Designing a minibinder against CheD

The target is the probable chemoreceptor glutamine deamidase CheD from Candidatus Fermentithermobacillaceae bacterium.

Target sequence: MGVADMKTAHDPRVSIVTHSLGSCVAVAVCDPVFSVGGILHFQLPSSEQNEEKAARNPFMFADTGIPLLMARVCSEGGCKERLRVKLVGGANIMDKQGFFNIGKRNYTEARKILWRLGYSITAEDVGGESWRTIELRVGSGRLMVKNNVREYTI

Starting binder: QRRFAELFGSREDAVAQIRRVVDELPDLRPQWKSDGYTYLELVESGELTADQAKKVYDFFLSELRKARAAQ

No experiment stands behind these structures or binding outcomes; all are predictions.

1. Is predicted binding stronger or weaker with Asp35Thr, where the binder's Asp35, on helix 3, hydrogen-bonds to the side chain and backbone of target Ser23? Far weaker than for the template (the best design so far, here the starting one). The mutant cannot be placed reliably on the target. Branched, uncharged threonine is probably a poor substitute for a carboxylate at Ser23.

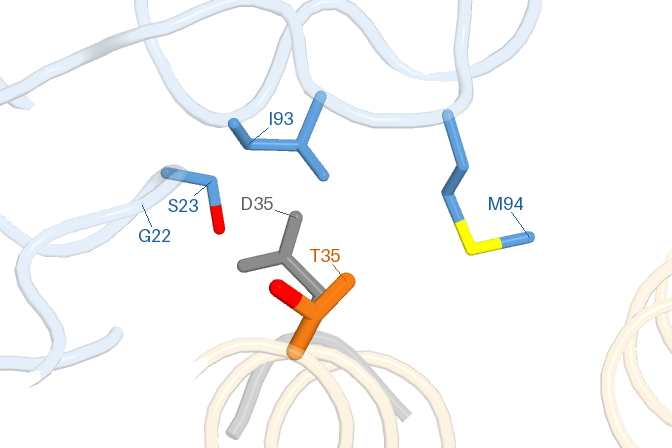
Asp35Thr near target Ser23 and Ile93, with the old side chain gray, the new one orange and target residues blue. In every panel, a dashed line is a polar contact in that particular model; only those that persist from model to model count as bonds in the text.

2. Does Asp35Ser/Glu44Ile, replacing the Ser23 partner and a helix 3 salt bridge to target Lys53, impair modelled binding? Yes, severely. Again no dependable binding arrangement emerges. Losing either polar interaction could be responsible.

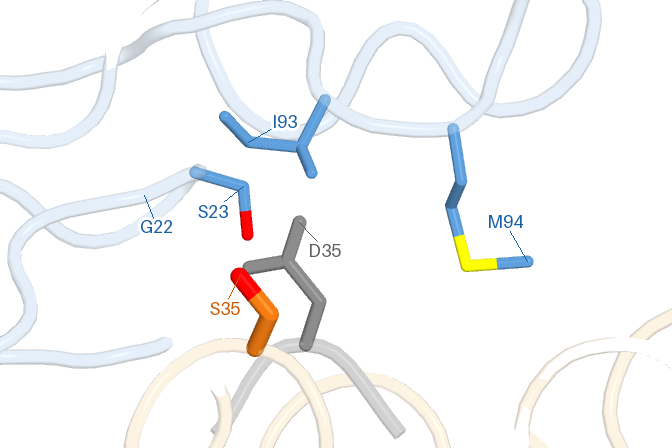
Asp35Ser beside target Gly22, Ser23 and Ile93.

3. Is the binder improved by Asp35Glu/Lys55Ile, which alters the Ser23 partner and a helix 4 lysine lying against target Phe99? It appears so: predicted binding strengthens, and this mutant becomes the template. Glu35 keeps the Ser23 hydrogen bonds and reaches target Trp131, while Ile55 touches target Phe99 and Phe100. A longer acid and a greasier neighbour for the aromatic rings both seem suitable, but their shares cannot be separated.

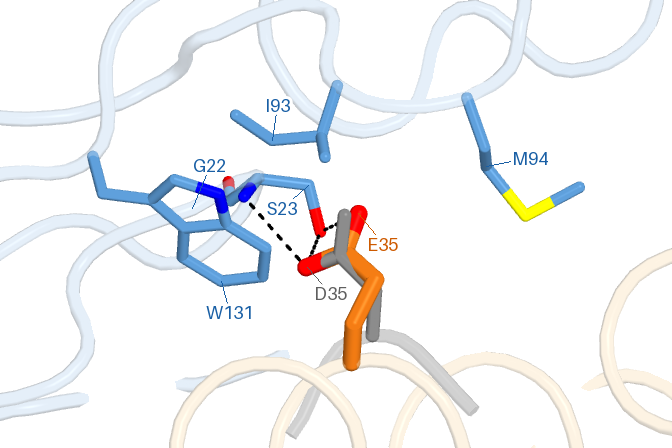
Asp35Glu with target Ser23, Ile93 and Trp131.

4. How does Ser34Asn, at a helix 3 serine that only grazes target Val3, Ser20, Cys24 and Gln43, affect recognition? Predicted recognition looks essentially the same, so the template stays. Asn34 rests against Val3, a contact that seems to add little.

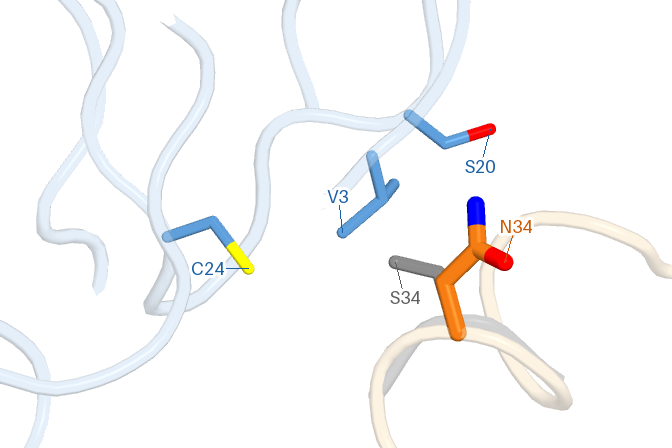
Ser34Asn near target Val3, Ser20 and Cys24.

5. Glu41, on binder helix 3, touches target Met60 and forms a salt bridge with target Lys53; is Glu41Gln expected to bind more strongly or more weakly? Neither; it is about equal and is not kept. Gln41 hydrogen-bonds to target Asn50 and Lys53 and touches Leu44 and Met60, perhaps offsetting the lost charge pair.

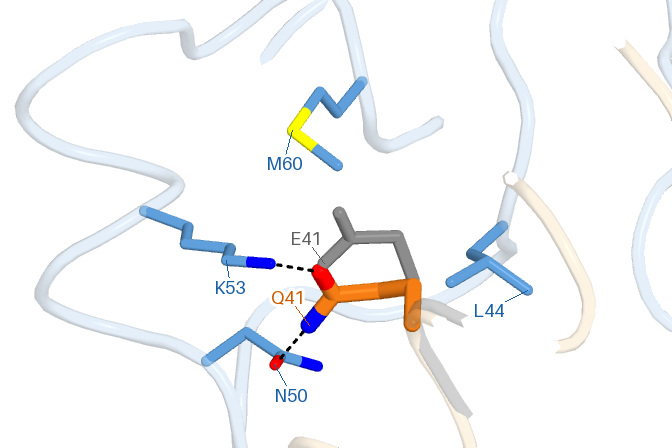
Glu41Gln among target Leu44, Asn50, Lys53 and Met60.

6. Does Thr38Asn impair binding, given that this helix 3 threonine hydrogen-bonds to target Gln43 and nestles against target Leu44 and Ile102? Yes, predicted binding falls sharply. Asn38 bonds to both Gln43 and Ser23 but leaves Leu44 and Ile102. An extra hydrogen bond apparently cannot replace the nonpolar fit of threonine's methyl group.

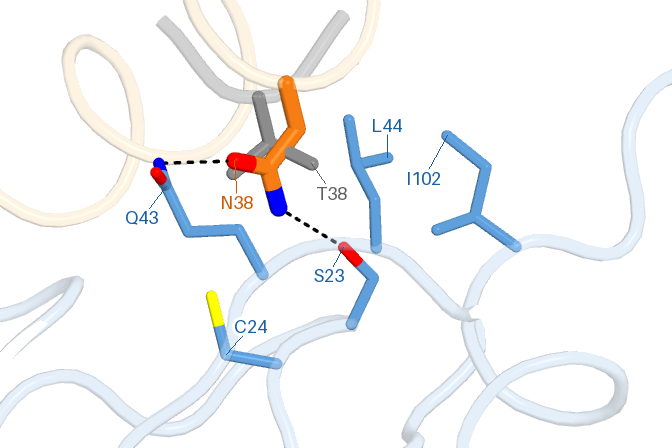
Thr38Asn with target Ser23, Gln43, Leu44 and Ile102.

7. Is the binder improved by Trp32Phe/Glu35Ser, replacing a helix 3 tryptophan against target Ile93 and Trp131 along with the acid bonded to Ser23? It appears not; computed binding is much worse. Phe32 retains both neighbours, but Ser35 merely touches Ile93. The lost Ser23 bonds are a likely cause, though the smaller ring may contribute.

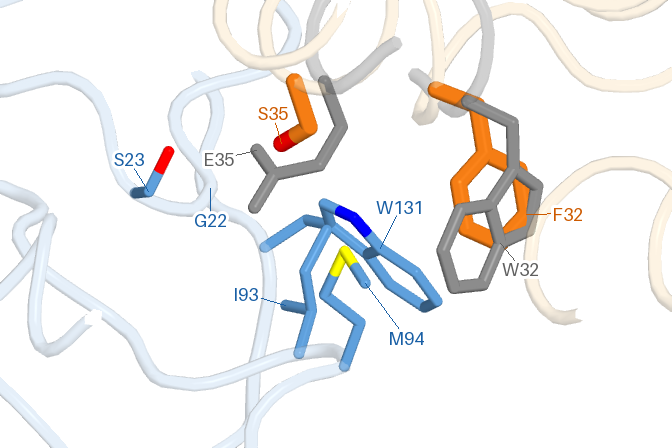
Trp32Phe/Glu35Ser near target Ser23, Ile93 and Trp131.

8. What happens to recognition with Glu35Leu/Glu44Ala, which removes the binder's acids facing target Ser23 and Lys53? Predicted recognition suffers badly, and the mutant finds no convincing position on the target. Neither new side chain can hydrogen-bond or pair with a charge, so either loss may matter.

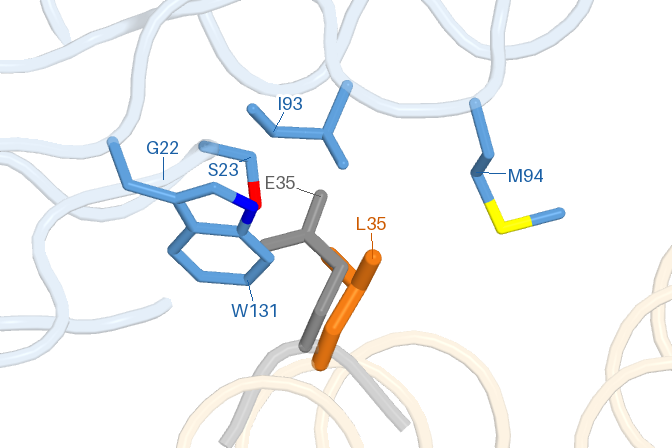
Glu35Leu beside target Ser23, Met94 and Trp131.

9. Stronger or weaker: what is predicted for Leu48Asp, in the binder loop that meets target Phe100? Neither, and the template is unchanged. Asp48 still touches Phe100, and binder Gln52 gains a hydrogen bond to the backbone of target Phe99. This loop position seems not to need a hydrophobic residue.

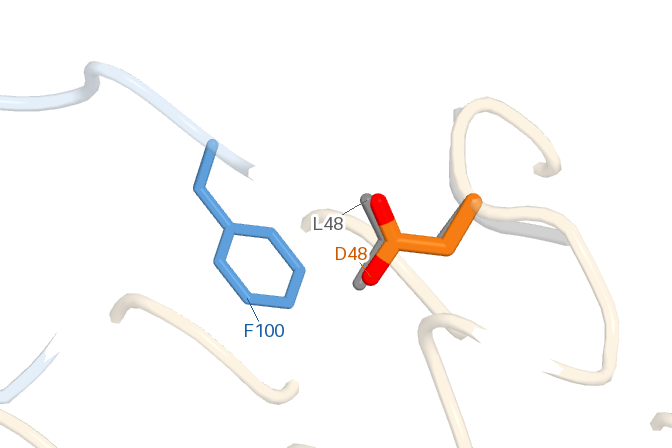
Leu48Asp next to target Phe100.

10. Does Glu35Gln/Ile55Trp, changing the Ser23 partner and the isoleucine against target Phe99 and Phe100, impair modelled binding? Yes, greatly. Gln35 preserves the Ser23 bonds, while Trp55 trades Phe99 for target Met94, and binder Thr38 loses its packing against target Gln43 and Leu44. The missing charge may hurt, or the bulky indole may shift the binder.

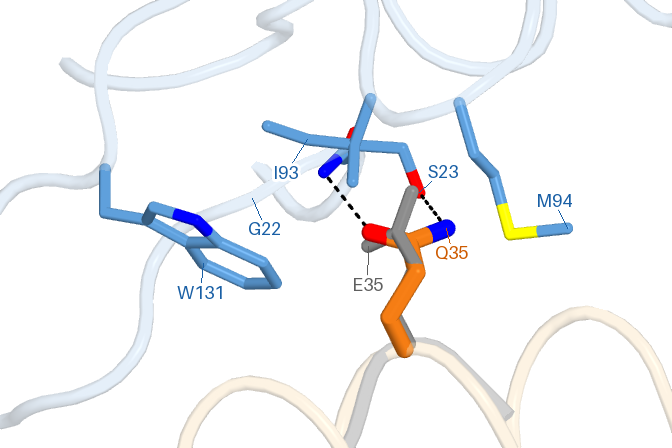
Glu35Gln with target Ser23, Ile93 and Trp131.

11. Tyr39 on binder helix 3 lies against target Met94, Phe100 and Ile102, and Phe59 on helix 4 against Met94; is Tyr39Phe/Phe59Tyr an improvement? It appears not; predicted binding worsens. Phe39 loses Met94, whereas Tyr59 keeps it. Tyr39's hydroxyl may help fill this patch, although neither edit is tested alone.

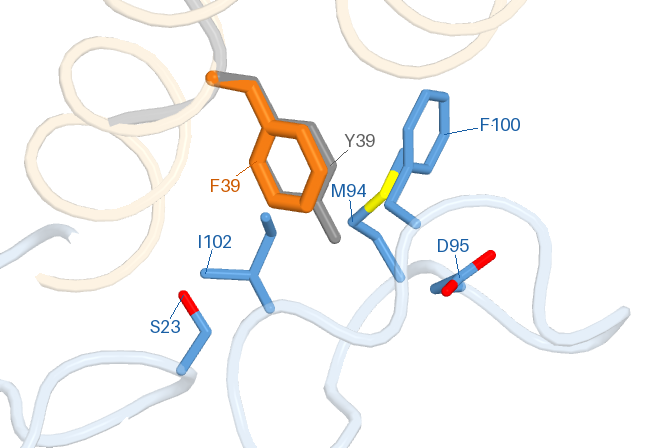
Tyr39Phe among target Met94, Phe100 and Ile102.

12. How is recognition affected by Gln31Arg/Phe60Tyr, where helix 3's Gln31 touches target Ser20 and Trp131, and helix 4's Phe60 touches target Met94? It is predicted to suffer heavily. Both new residues keep the same neighbours, so the contacts do not explain the drop.

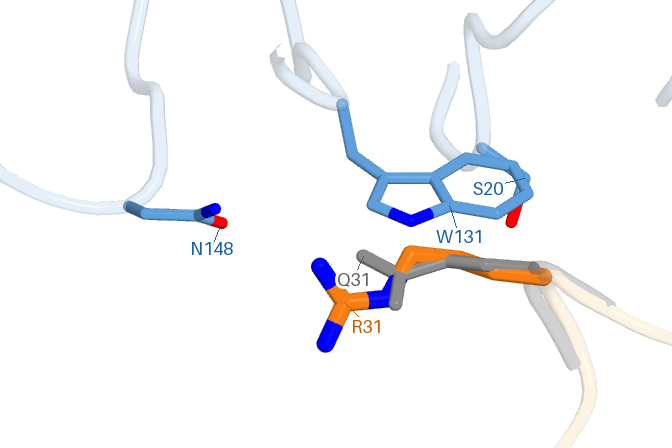
Gln31Arg near target Ser20, Trp131 and Asn148.

13. Is binding expected to be stronger or weaker with Gln52Lys, at a helix 4 residue beside target Phe100? Stronger, and this mutant becomes the template. Lys52 has the same neighbour, so the contacts leave the gain unexplained. Lysine's long chain and positive charge can both suit an aromatic ring, which is one possible reason.

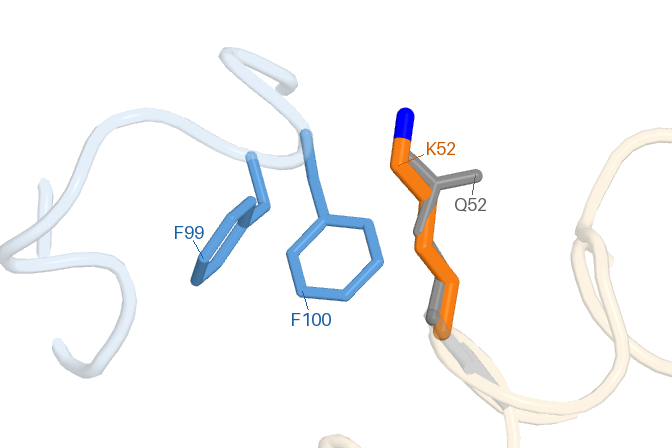
Gln52Lys beside target Phe99 and Phe100.

14. Does Val56Leu, enlarging a helix 4 residue seated against target Phe100, impair binding? Yes, predicted binding is impaired. Despite its size, Leu56 only brushes Phe100 and target Met94. Valine's compact, branched shape probably fits better.

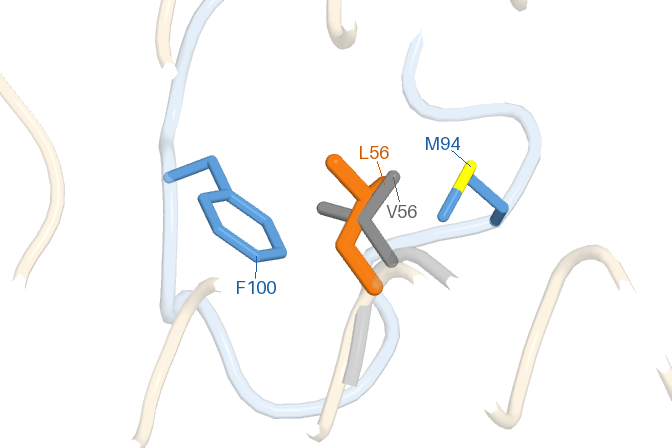
Val56Leu with target Met94 and Phe100.

15. Is the present template improved by Glu41Gln, when its Glu41 touches target Leu44 and Met60 and pairs with Lys53? It appears not; computed binding hardly changes, and the edit is dropped. Gln41 hydrogen-bonds to Lys53 and keeps Met60 but not Leu44. Again the charge looks dispensable.

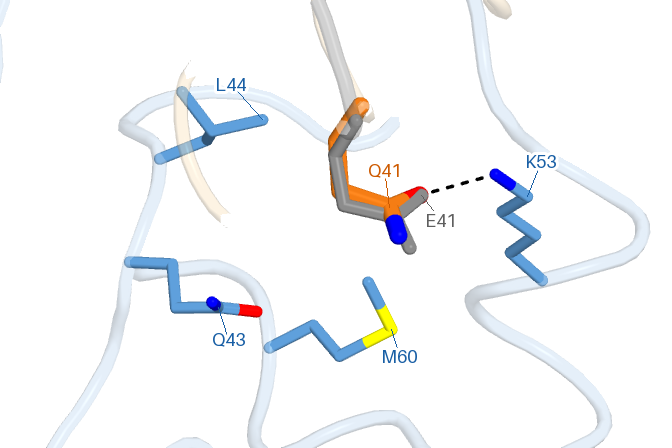
Glu41Gln near target Leu44, Lys53 and Met60.

16. What does Glu41Val/Phe59Asn do to recognition, replacing that same glutamate and the helix 4 ring against target Met94? Predicted recognition improves, and both edits enter the template. Val41 gives up the salt bridge but fits against target Leu44, Lys53 and Met60. Asn59 still touches Met94, which binder Trp32 now reaches too. Valine may suit its largely nonpolar surroundings, but either edit could supply the gain.

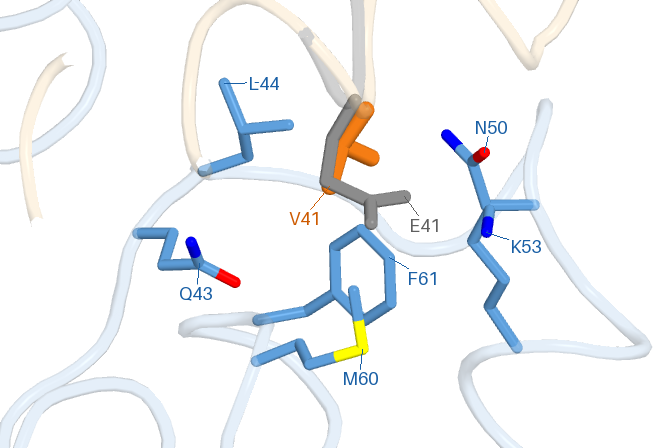
Glu41Val among target Leu44, Lys53, Met60 and Phe61.

17. Is predicted binding stronger or weaker with Gln31Trp, at the helix 3 glutamine touching target Trp131? Neither; it is about equal, so the template stands. Trp31 adds target His19 and Ser20 as neighbours, while binder Ser34 loses target Val3. Extra bulk here seems to bring no net benefit.

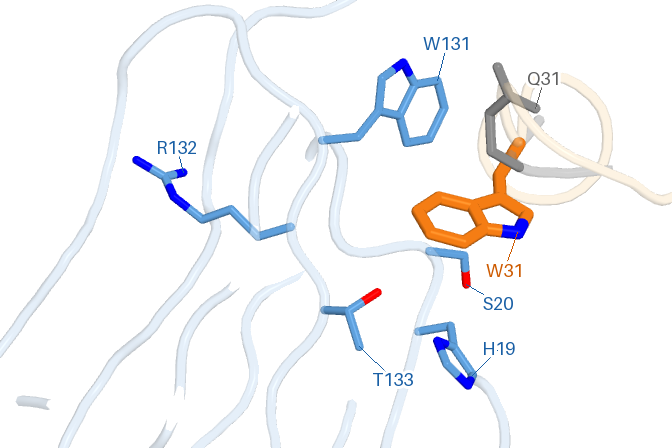
Gln31Trp with target His19, Ser20 and Trp131.

The best design overall is mutant 16, which carries Asp35Glu/Glu41Val/Gln52Lys/Lys55Ile/Phe59Asn and is predicted to bind far better than the starting design.

Final binder: QRRFAELFGSREDAVAQIRRVVDELPDLRPQWKSEGYTYLVLVESGELTADKAKIVYDNFLSELRKARAAQ

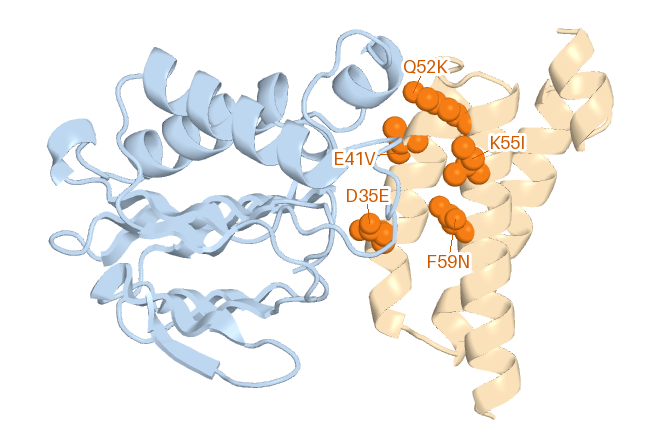
The final complex, with the target pale blue, the binder pale orange and side chains changed from the start as orange spheres.

The predictions favor a polar anchor on helix 3: an acid at binder position 35, glutamate in the best design, bonded to target Ser23, and Thr38 bridging target Gln43, Leu44 and Ile102. Every mutant without that acid fares far worse, although only threonine is tried alone. Binder Glu44 keeps its salt bridge to target Lys53, but its separate worth is untested. Position 41 needs no charge and accepts valine.

Around this anchor, the predictions favor close nonpolar fit. The binder's Trp32, Tyr39, Leu42 and Phe60 cover the target's Ile93, Met94, Phe100, Ile102 and Trp131, while its Lys52, Ile55 and compact Val56 gather at Phe100. Positions 31, 34, 48 and 59 each tolerate at least one substitution. The edits to avoid are loss of the acid at 35, asparagine at 38 and leucine at 56, along with the pairs Tyr39Phe/Phe59Tyr and Gln31Arg/Phe60Tyr. Added bulk or extra hydrogen bonds do not by themselves ensure better predicted binding.